# Tuning a minibinder one variant at a time

The target is the NADH:ubiquinone oxidoreductase intermediate-associated protein 30 domain-containing protein from Pseudomonadota.

Target sequence: MWTKALILTATQTLLLGGVMATAEPFETFETAPETRWSYVADTVMGGVSTGNVQFIREGQTTFARLEGTVSTENNGGFIQFRRALPDAADADAQGLRLRVRGNGQTYFVHLRTTGTRLPWQYYQARFETSGEWREIRIPFAAFERSGRLLRKTVRSEALTSVGIVAYGRDHSAQVDVSEIAFY

Starting binder sequence: GKSLEELKDILEELIKEMRAFVKKLQNPKGIKIAEDAKKNNPEYLKESKDQLRKLIKKLIDQINKQYPQ

In silico complex, binder last:
Amino acid sequence: MWTKALILTATQTLLLGGVMATAEPFETFETAPETRWSYVADTVMGGVSTGNVQFIREGQTTFARLEGTVSTENNGGFIQFRRALPDAADADAQGLRLRVRGNGQTYFVHLRTTGTRLPWQYYQARFETSGEWREIRIPFAAFERSGRLLRKTVRSEALTSVGIVAYGRDHSAQVDVSEIAFY
Amino acid sequence: GKSLEELKDILEELIKEMRAFVKKLQNPKGIKIAEDAKKNNPEYLKESKDQLRKLIKKLIDQINKQYPQ
């Protein structure tokens, strides 16, 4: 009864303490994601884009799929899904970590804060997709404000919502997201 | 705080952003709100910081009533 003690090396612990010490994801799509996430299209402003969000389980992975046809007709050009962030992030959070895959198109993250007091205000950052699941990290400093009335940078402790958006051109959208976390 | 000139700049930028937004929506009521806010420019209101803050708040409140988030 002597040799089955698992020895964890200090080296592995130190490596996890540095890079791997990210916060747990606040979104994994495991439990009732439809109660948190809303699909929104440019039809709310007279656009004609079509699509949906589906919540899918494949094996042990749960994820959201945003898919549809984005059209810039009638001054539109987006489909998205978004949720509130009732707890925001810690003030020392550096950015967002996502696990994504898609059809090779560029997609966007939208952030709103207590300072985005108007319906057209947001912070935006882009990300690329491929057919394989990838972890991406988007620092808050990489987000761009929608207009000059906003603070130049996102304040993590002021966050109020997050969205995943297909935007800005005519294209076929398909993007999957399985995890979202702060880092 | 903010200087009188900073508050005038904020008001002008807010009106500009609202006009761009409501133009996409083809909404004449929103356009009228922006034009009415221009008539209440700080020169018109005797260049008071308090009057400008009240006008900015009133305009933001009107925008959010017309275009709920």

All structures here are predicted, and every effect on binding is a computational judgment of the modelled interface, not a measurement.

## 1. Position 57

The first variant changes K to E at position 57, in the binder's third helix, and the modelled interaction gets stronger. K57 has no lasting contact with the target, whereas E57 forms a salt bridge with target R117. Placing a negative charge near that arginine probably explains the gain. Binder F21 also picks up a contact with target P119. This variant becomes the current lead.

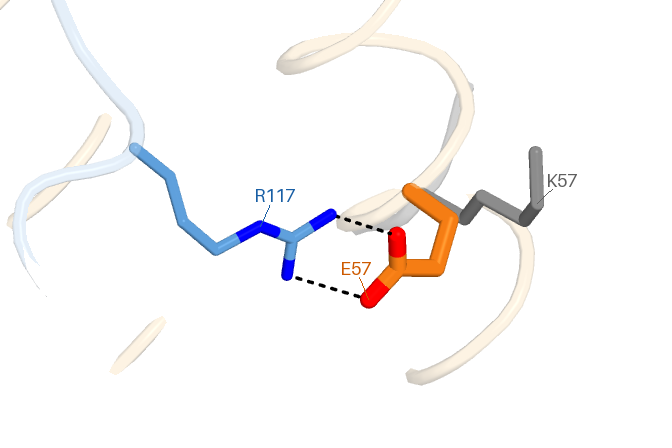
K to E at position 57 with target R117, showing the old side chain in gray, the new one in orange and the target in blue. Each close-up shows one of several predicted models, with close polar atoms joined by dashes; the text counts only contacts that most of the models share.

## 2. Positions 3, 25 and 53

Together, S to T at position 3, L to V at position 25 and R to E at position 53 are predicted to be neutral. Loop position 3 and third-helix position 53 stay clear of the target, and loop residue 25 rests against target M45 as either leucine or valine. Opposing effects could be cancelling out. The current lead is unchanged.

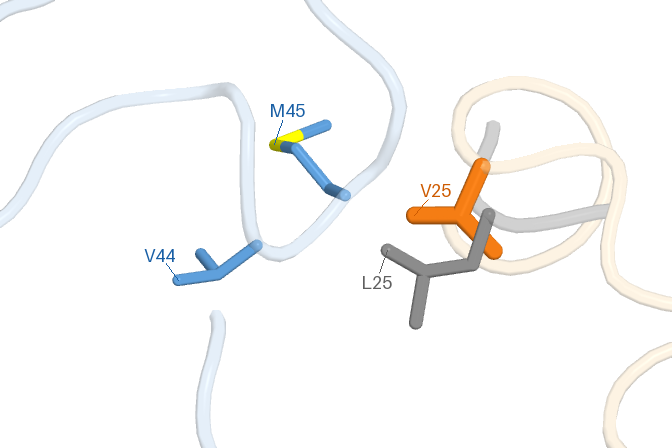
L to V at position 25, with target V44 and M45.

## 3. Positions 3, 26 and 42

The variant with S to T at position 3, Q to K at position 26 and P to D at position 42 is expected to be a stronger binder. Loop residue Q26 only grazes target N75, and none of the new side chains engages the target, so contacts do not explain the gain. Removing proline from the second helix might help the fold, but that substitution is not isolated. All three are carried forward.

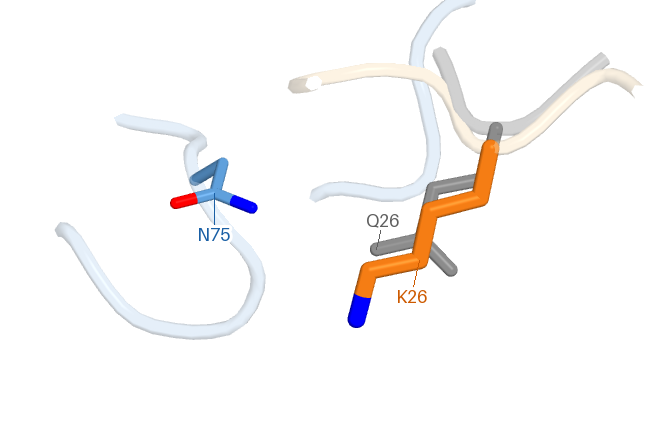
Q to K at position 26, with target N75.

## 4. Positions 17, 57 and 60

Combining E to D at position 17, E to R at position 57 and I to F at position 60 is predicted to be highly deleterious. The variant cannot be placed reliably on the target.

In the current lead, first-helix E17 hydrogen-bonds to target W120 and lies against W120 and L149, which a shorter aspartate may struggle to reach. R57 would face target R117 with a like charge, and phenylalanine adds bulk where I60 meets target R117 and L118. Any of these could be responsible, and none is kept.

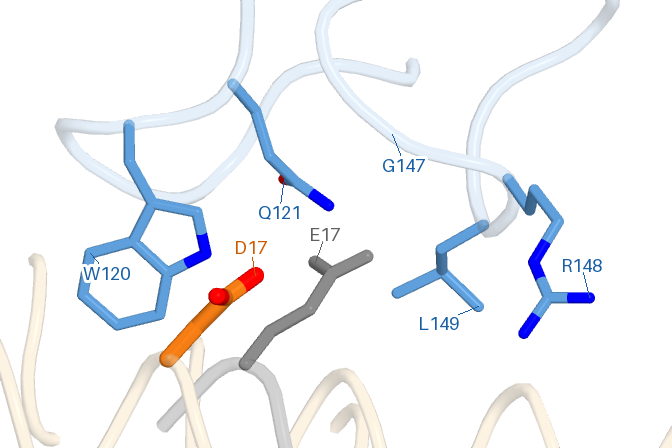
E to D at position 17, with target W120, Q121, G147, R148 and L149.

## 5. Position 60

On its own, I to F at position 60 makes the modelled interaction much weaker. This third-helix residue still touches target R117 and L118, so no lost partner accounts for the drop. The site may suit the compact shape of isoleucine better than a broad, rigid ring. The current lead retains I60.

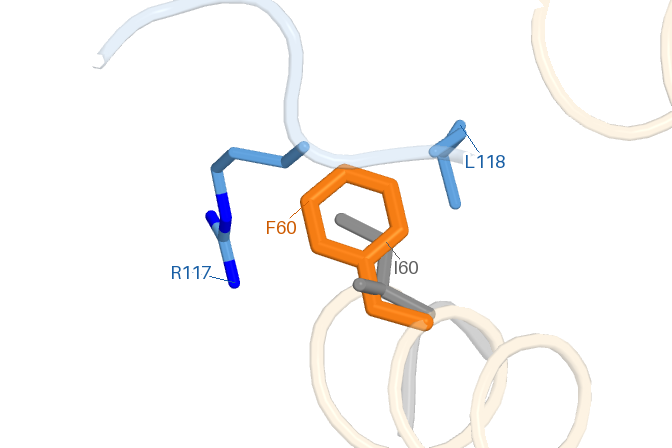
I to F at position 60, with target R117 and L118.

## 6. Positions 9, 14 and 57

The calculation strongly disfavors the combination of D to S at position 9, L to K at position 14 and E to M at position 57. No trustworthy binding arrangement emerges. The substitutions remove the acids that pair with target R148 (binder D9) and R117 (binder E57), and put a charge where first-helix L14 meets the hydrophobic target L149. Their separate costs are unknown, and the variant is dropped.

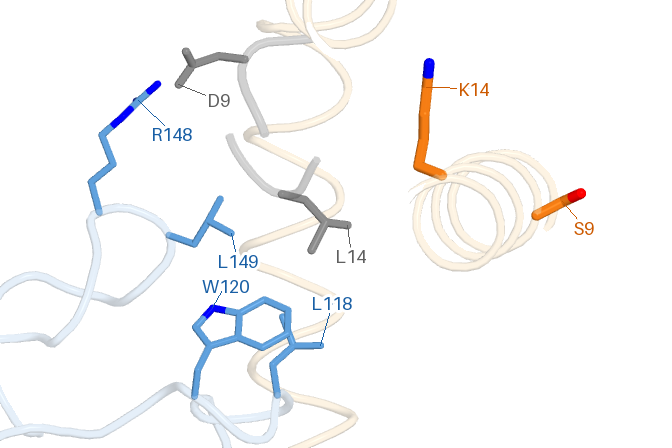
L to K at position 14 and D to S at position 9, laid onto the earlier design's pose, with target L118, W120, R148 and L149.

## 7. Position 24

Changing K to H at position 24, late in the first helix, is predicted to destabilize the complex severely. K24 lies against target N75, while the histidine variant has no dependable pose. Lysine's long, flexible, charged side chain may suit this spot better than a short ring, though so modest a contact hardly explains the size of the loss. K24 stays.

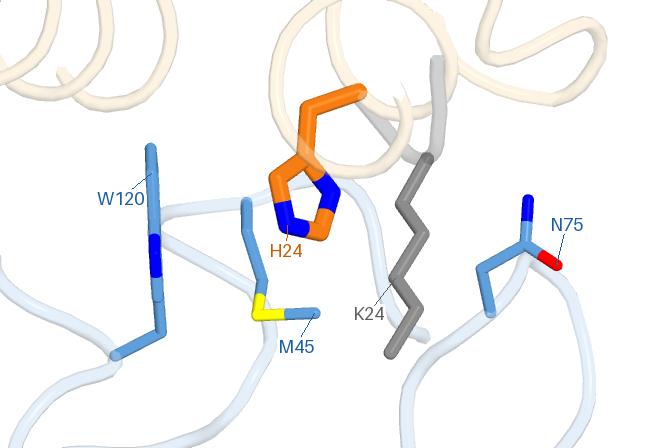
K to H at position 24, with target M45, N75 and W120.

## 8. Positions 10, 18 and 69

With I to S at position 10, M to W at position 18 and Q to Y at position 69, the design is expected to be a far weaker binder. In the first helix, S10 only brushes target L149, which I10 lies against, while W18 keeps methionine's contact with target W120.

At the C terminus, Q69 hydrogen-bonds to target R112 and the backbone of R117. Y69 gives these up, still touches target P119, and reaches target V44, bonding to its backbone. Binder L14 shifts from target L149 to L118, and binder F21 loses P119 as K24 gains target M45. The new contacts apparently fail to make up for the old, and the variant is discarded.

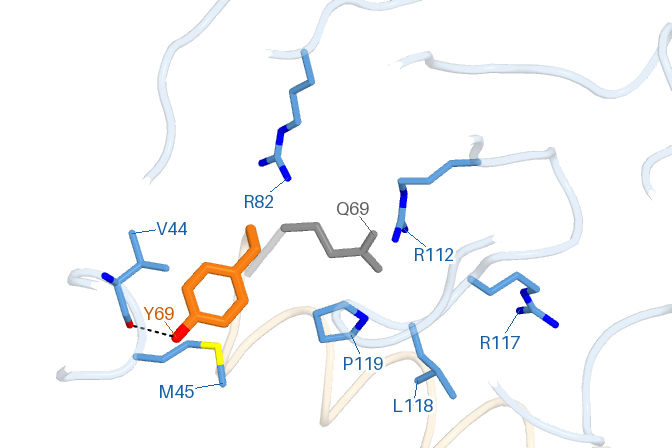
Q to Y at position 69, with target V44, R112, R117 and P119 among the residues drawn.

## 9. Positions 9, 26 and 69

The modelled interaction gets much weaker with D to E at position 9, K to E at position 26 and Q to W at position 69. E9 keeps the negative charge but loses the salt bridge to target R148, and residue 26 remains away from the target. W69 touches target P119 but lacks glutamine's hydrogen bonds to target R112 and R117. Both aromatic replacements lose those bonds, which suggests the amide matters, although neither is tested alone. The current lead stands.

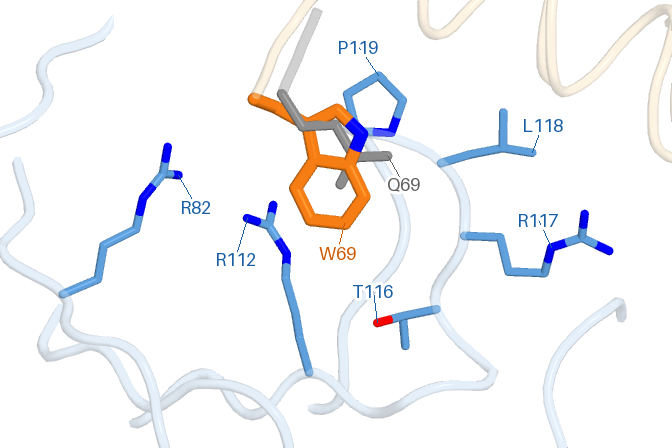
Q to W at position 69, with target R112, R117, L118 and P119 among the residues drawn.

## 10. Position 60

Substituting I to E at position 60 is strongly disfavored by the calculation. The binder no longer settles into a credible pose. An acid near target R117 might look attractive, but I60 provides a nonpolar surface for that residue and target L118. Taken with the phenylalanine result, this suggests the site needs both hydrophobicity and the right shape. Isoleucine is kept.

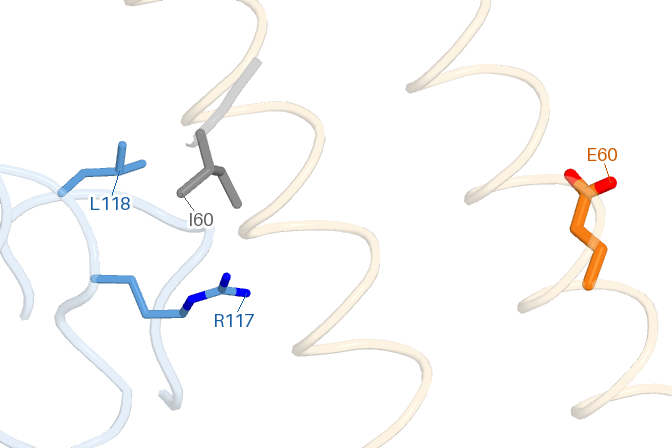
I to E at position 60, laid onto the earlier design's pose, with target R117 and L118.

## 11. Position 18

M to L at position 18 leaves the predicted binding essentially unchanged. Leucine sits against target W120 as methionine does, and binder L14 adds a contact with target L118. Either medium-sized nonpolar side chain seems adequate beside the tryptophan ring. The current lead keeps M18.

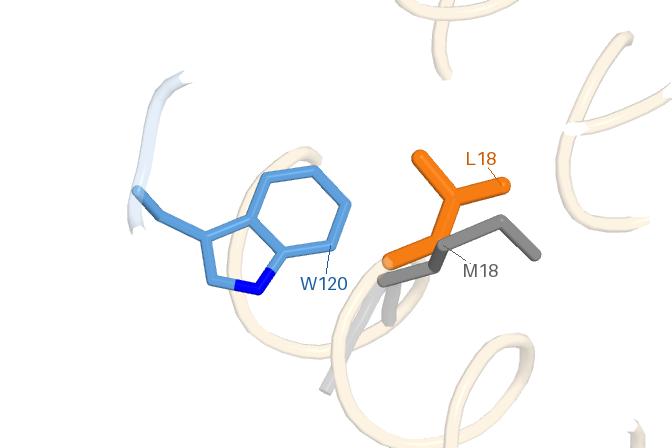
M to L at position 18, with target W120.

## 12. Positions 13, 21 and 57

A variant carrying E to R at position 13, F to M at position 21 and E to A at position 57 is predicted to destabilize the complex greatly. First-helix R13 still touches target L149 but loses the salt bridge to R148, and A57 loses the one to target R117. M21 keeps target W120 but not P119.

Elsewhere, binder I10, E17 and K24 stop resting against target L149, W120 and N75, respectively. Binder L14 gains target L118, V22 gains W120, and E17 hydrogen-bonds to Q121. The lost charge pairing is a plausible cause, but the substitutions cannot be separated. None is adopted.

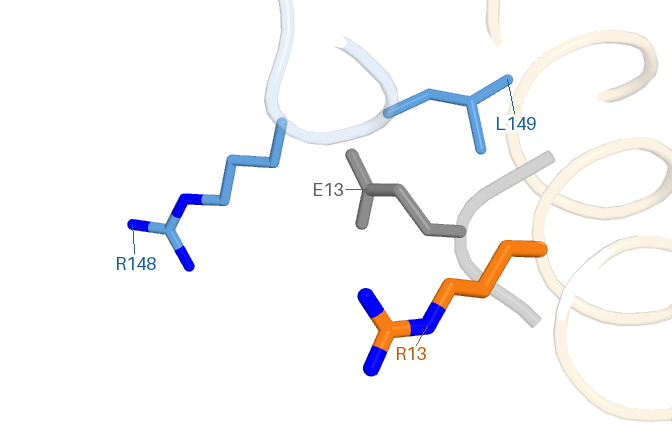
E to R at position 13, with target R148 and L149.

## 13. Position 25

By itself, L to V at position 25 is predicted to be beneficial. Both residues contact target M45, so any advantage may lie in how the smaller, branched valine fits there or shapes the binder's loop. In variant 2, the accompanying substitutions or the different parent sequence may have masked the effect. V25 joins the current lead.

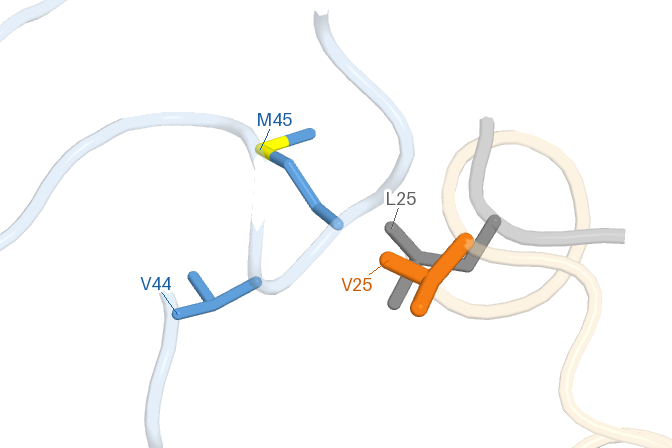
L to V at position 25, with target V44 and M45.

## 14. Positions 6, 41 and 66

The calculation favors the variant with E to Q at position 6, N to Q at position 41 and Q to E at position 66. These sit in the first, second and third helices, and none holds a target contact before or after, so the effect is presumably indirect. Binder I63 gains a contact with target P119. Binder D9 loses its salt bridge to target R148, suggesting that this pairing is dispensable. This variant becomes the current lead.

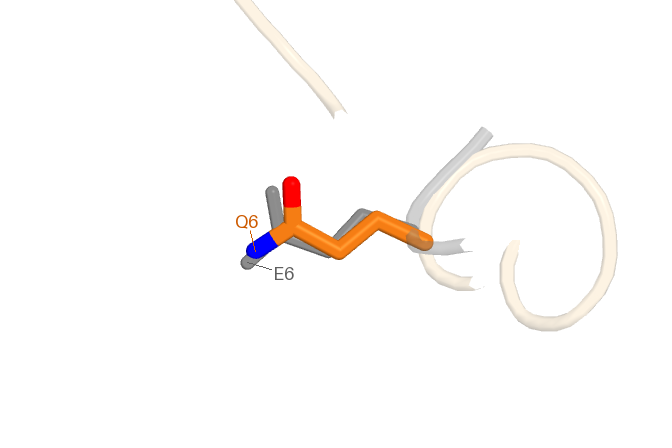
E to Q at position 6, with no target residue close enough to be drawn.

## 15. Position 17

E to M at position 17 yields what is expected to be a weaker binder. Methionine still lies against target W120 but loses the hydrogen bond to it and the contact with target L149. Binder L14 shifts from L149 to W120, and D9 regains its bridge to target R148. Glutamate probably fits because it offers both a hydrocarbon stem for packing and a polar tip for bonding. E17 is retained.

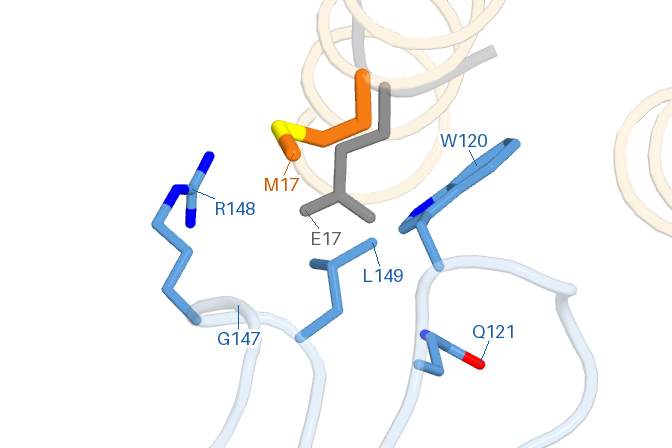
E to M at position 17, with target W120, Q121, G147, R148 and L149.

## 16. Position 23

The calculation is indifferent to K to Y at position 23. Either side chain at this first-helix position only skims target N75, so the ring adds little to the interface. The bridge from binder D9 to target R148 reappears without any predicted benefit. The current lead is unchanged.

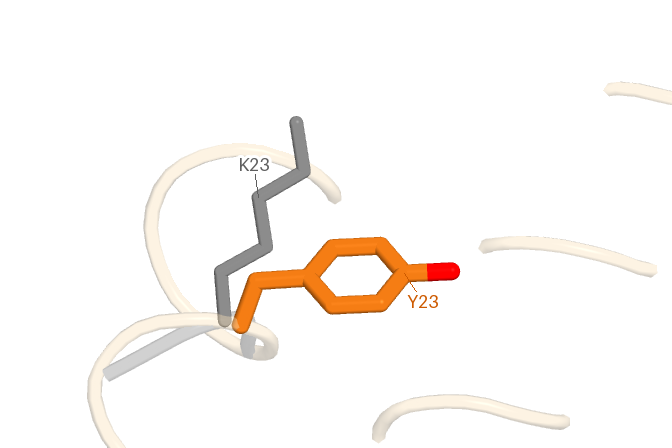
K to Y at position 23, with no target residue close enough to be drawn.

## The resulting design

The best design is variant 14, which has a confidently modelled interface and is expected to be a far stronger binder than the starting sequence. It carries T3, Q6, V25, K26, Q41, D42, E57 and E66.

Final binder sequence: GKTLEQLKDILEELIKEMRAFVKKVKNPKGIKIAEDAKKNQDEYLKESKDQLRKLIEKLIDQINKEYPQ

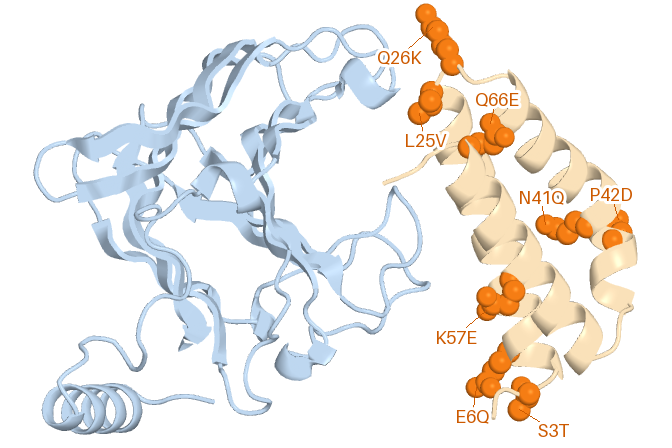
The whole final complex, with the target in pale blue, the binder in pale orange and the side chains that differ from the start as orange spheres.

## What this target wants from a binder

The predictions favor nonpolar cover for the target loop from R117 to W120, supplied by binder M18, F21, I60, I63 and Y67. Position 60 prefers isoleucine to a ring or an acid, while position 18 accepts methionine or leucine. Binder I10 and L14 give similar cover to target L149. Near the end of the first helix, the calculation prefers V25 against target M45, and lysine over histidine at position 24 beside target N75.

Around this packing, the favored design pairs acids with the target's arginines, binder E57 with R117 and E13 with R148, while the D9 bridge appears optional. Binder E17 hydrogen-bonds to target W120, N64 to the backbone of target R117, and Q69 to that backbone and target R112.

The predictions argue most directly against changing I60, K24 or E17 to the residues tried. Evidence from combined substitutions also discourages removing the acids at 13 and 57, making 10 or 14 polar, or placing an aromatic residue at 69. Positions away from the interface are worth varying too, since they can improve predicted binding without touching the target.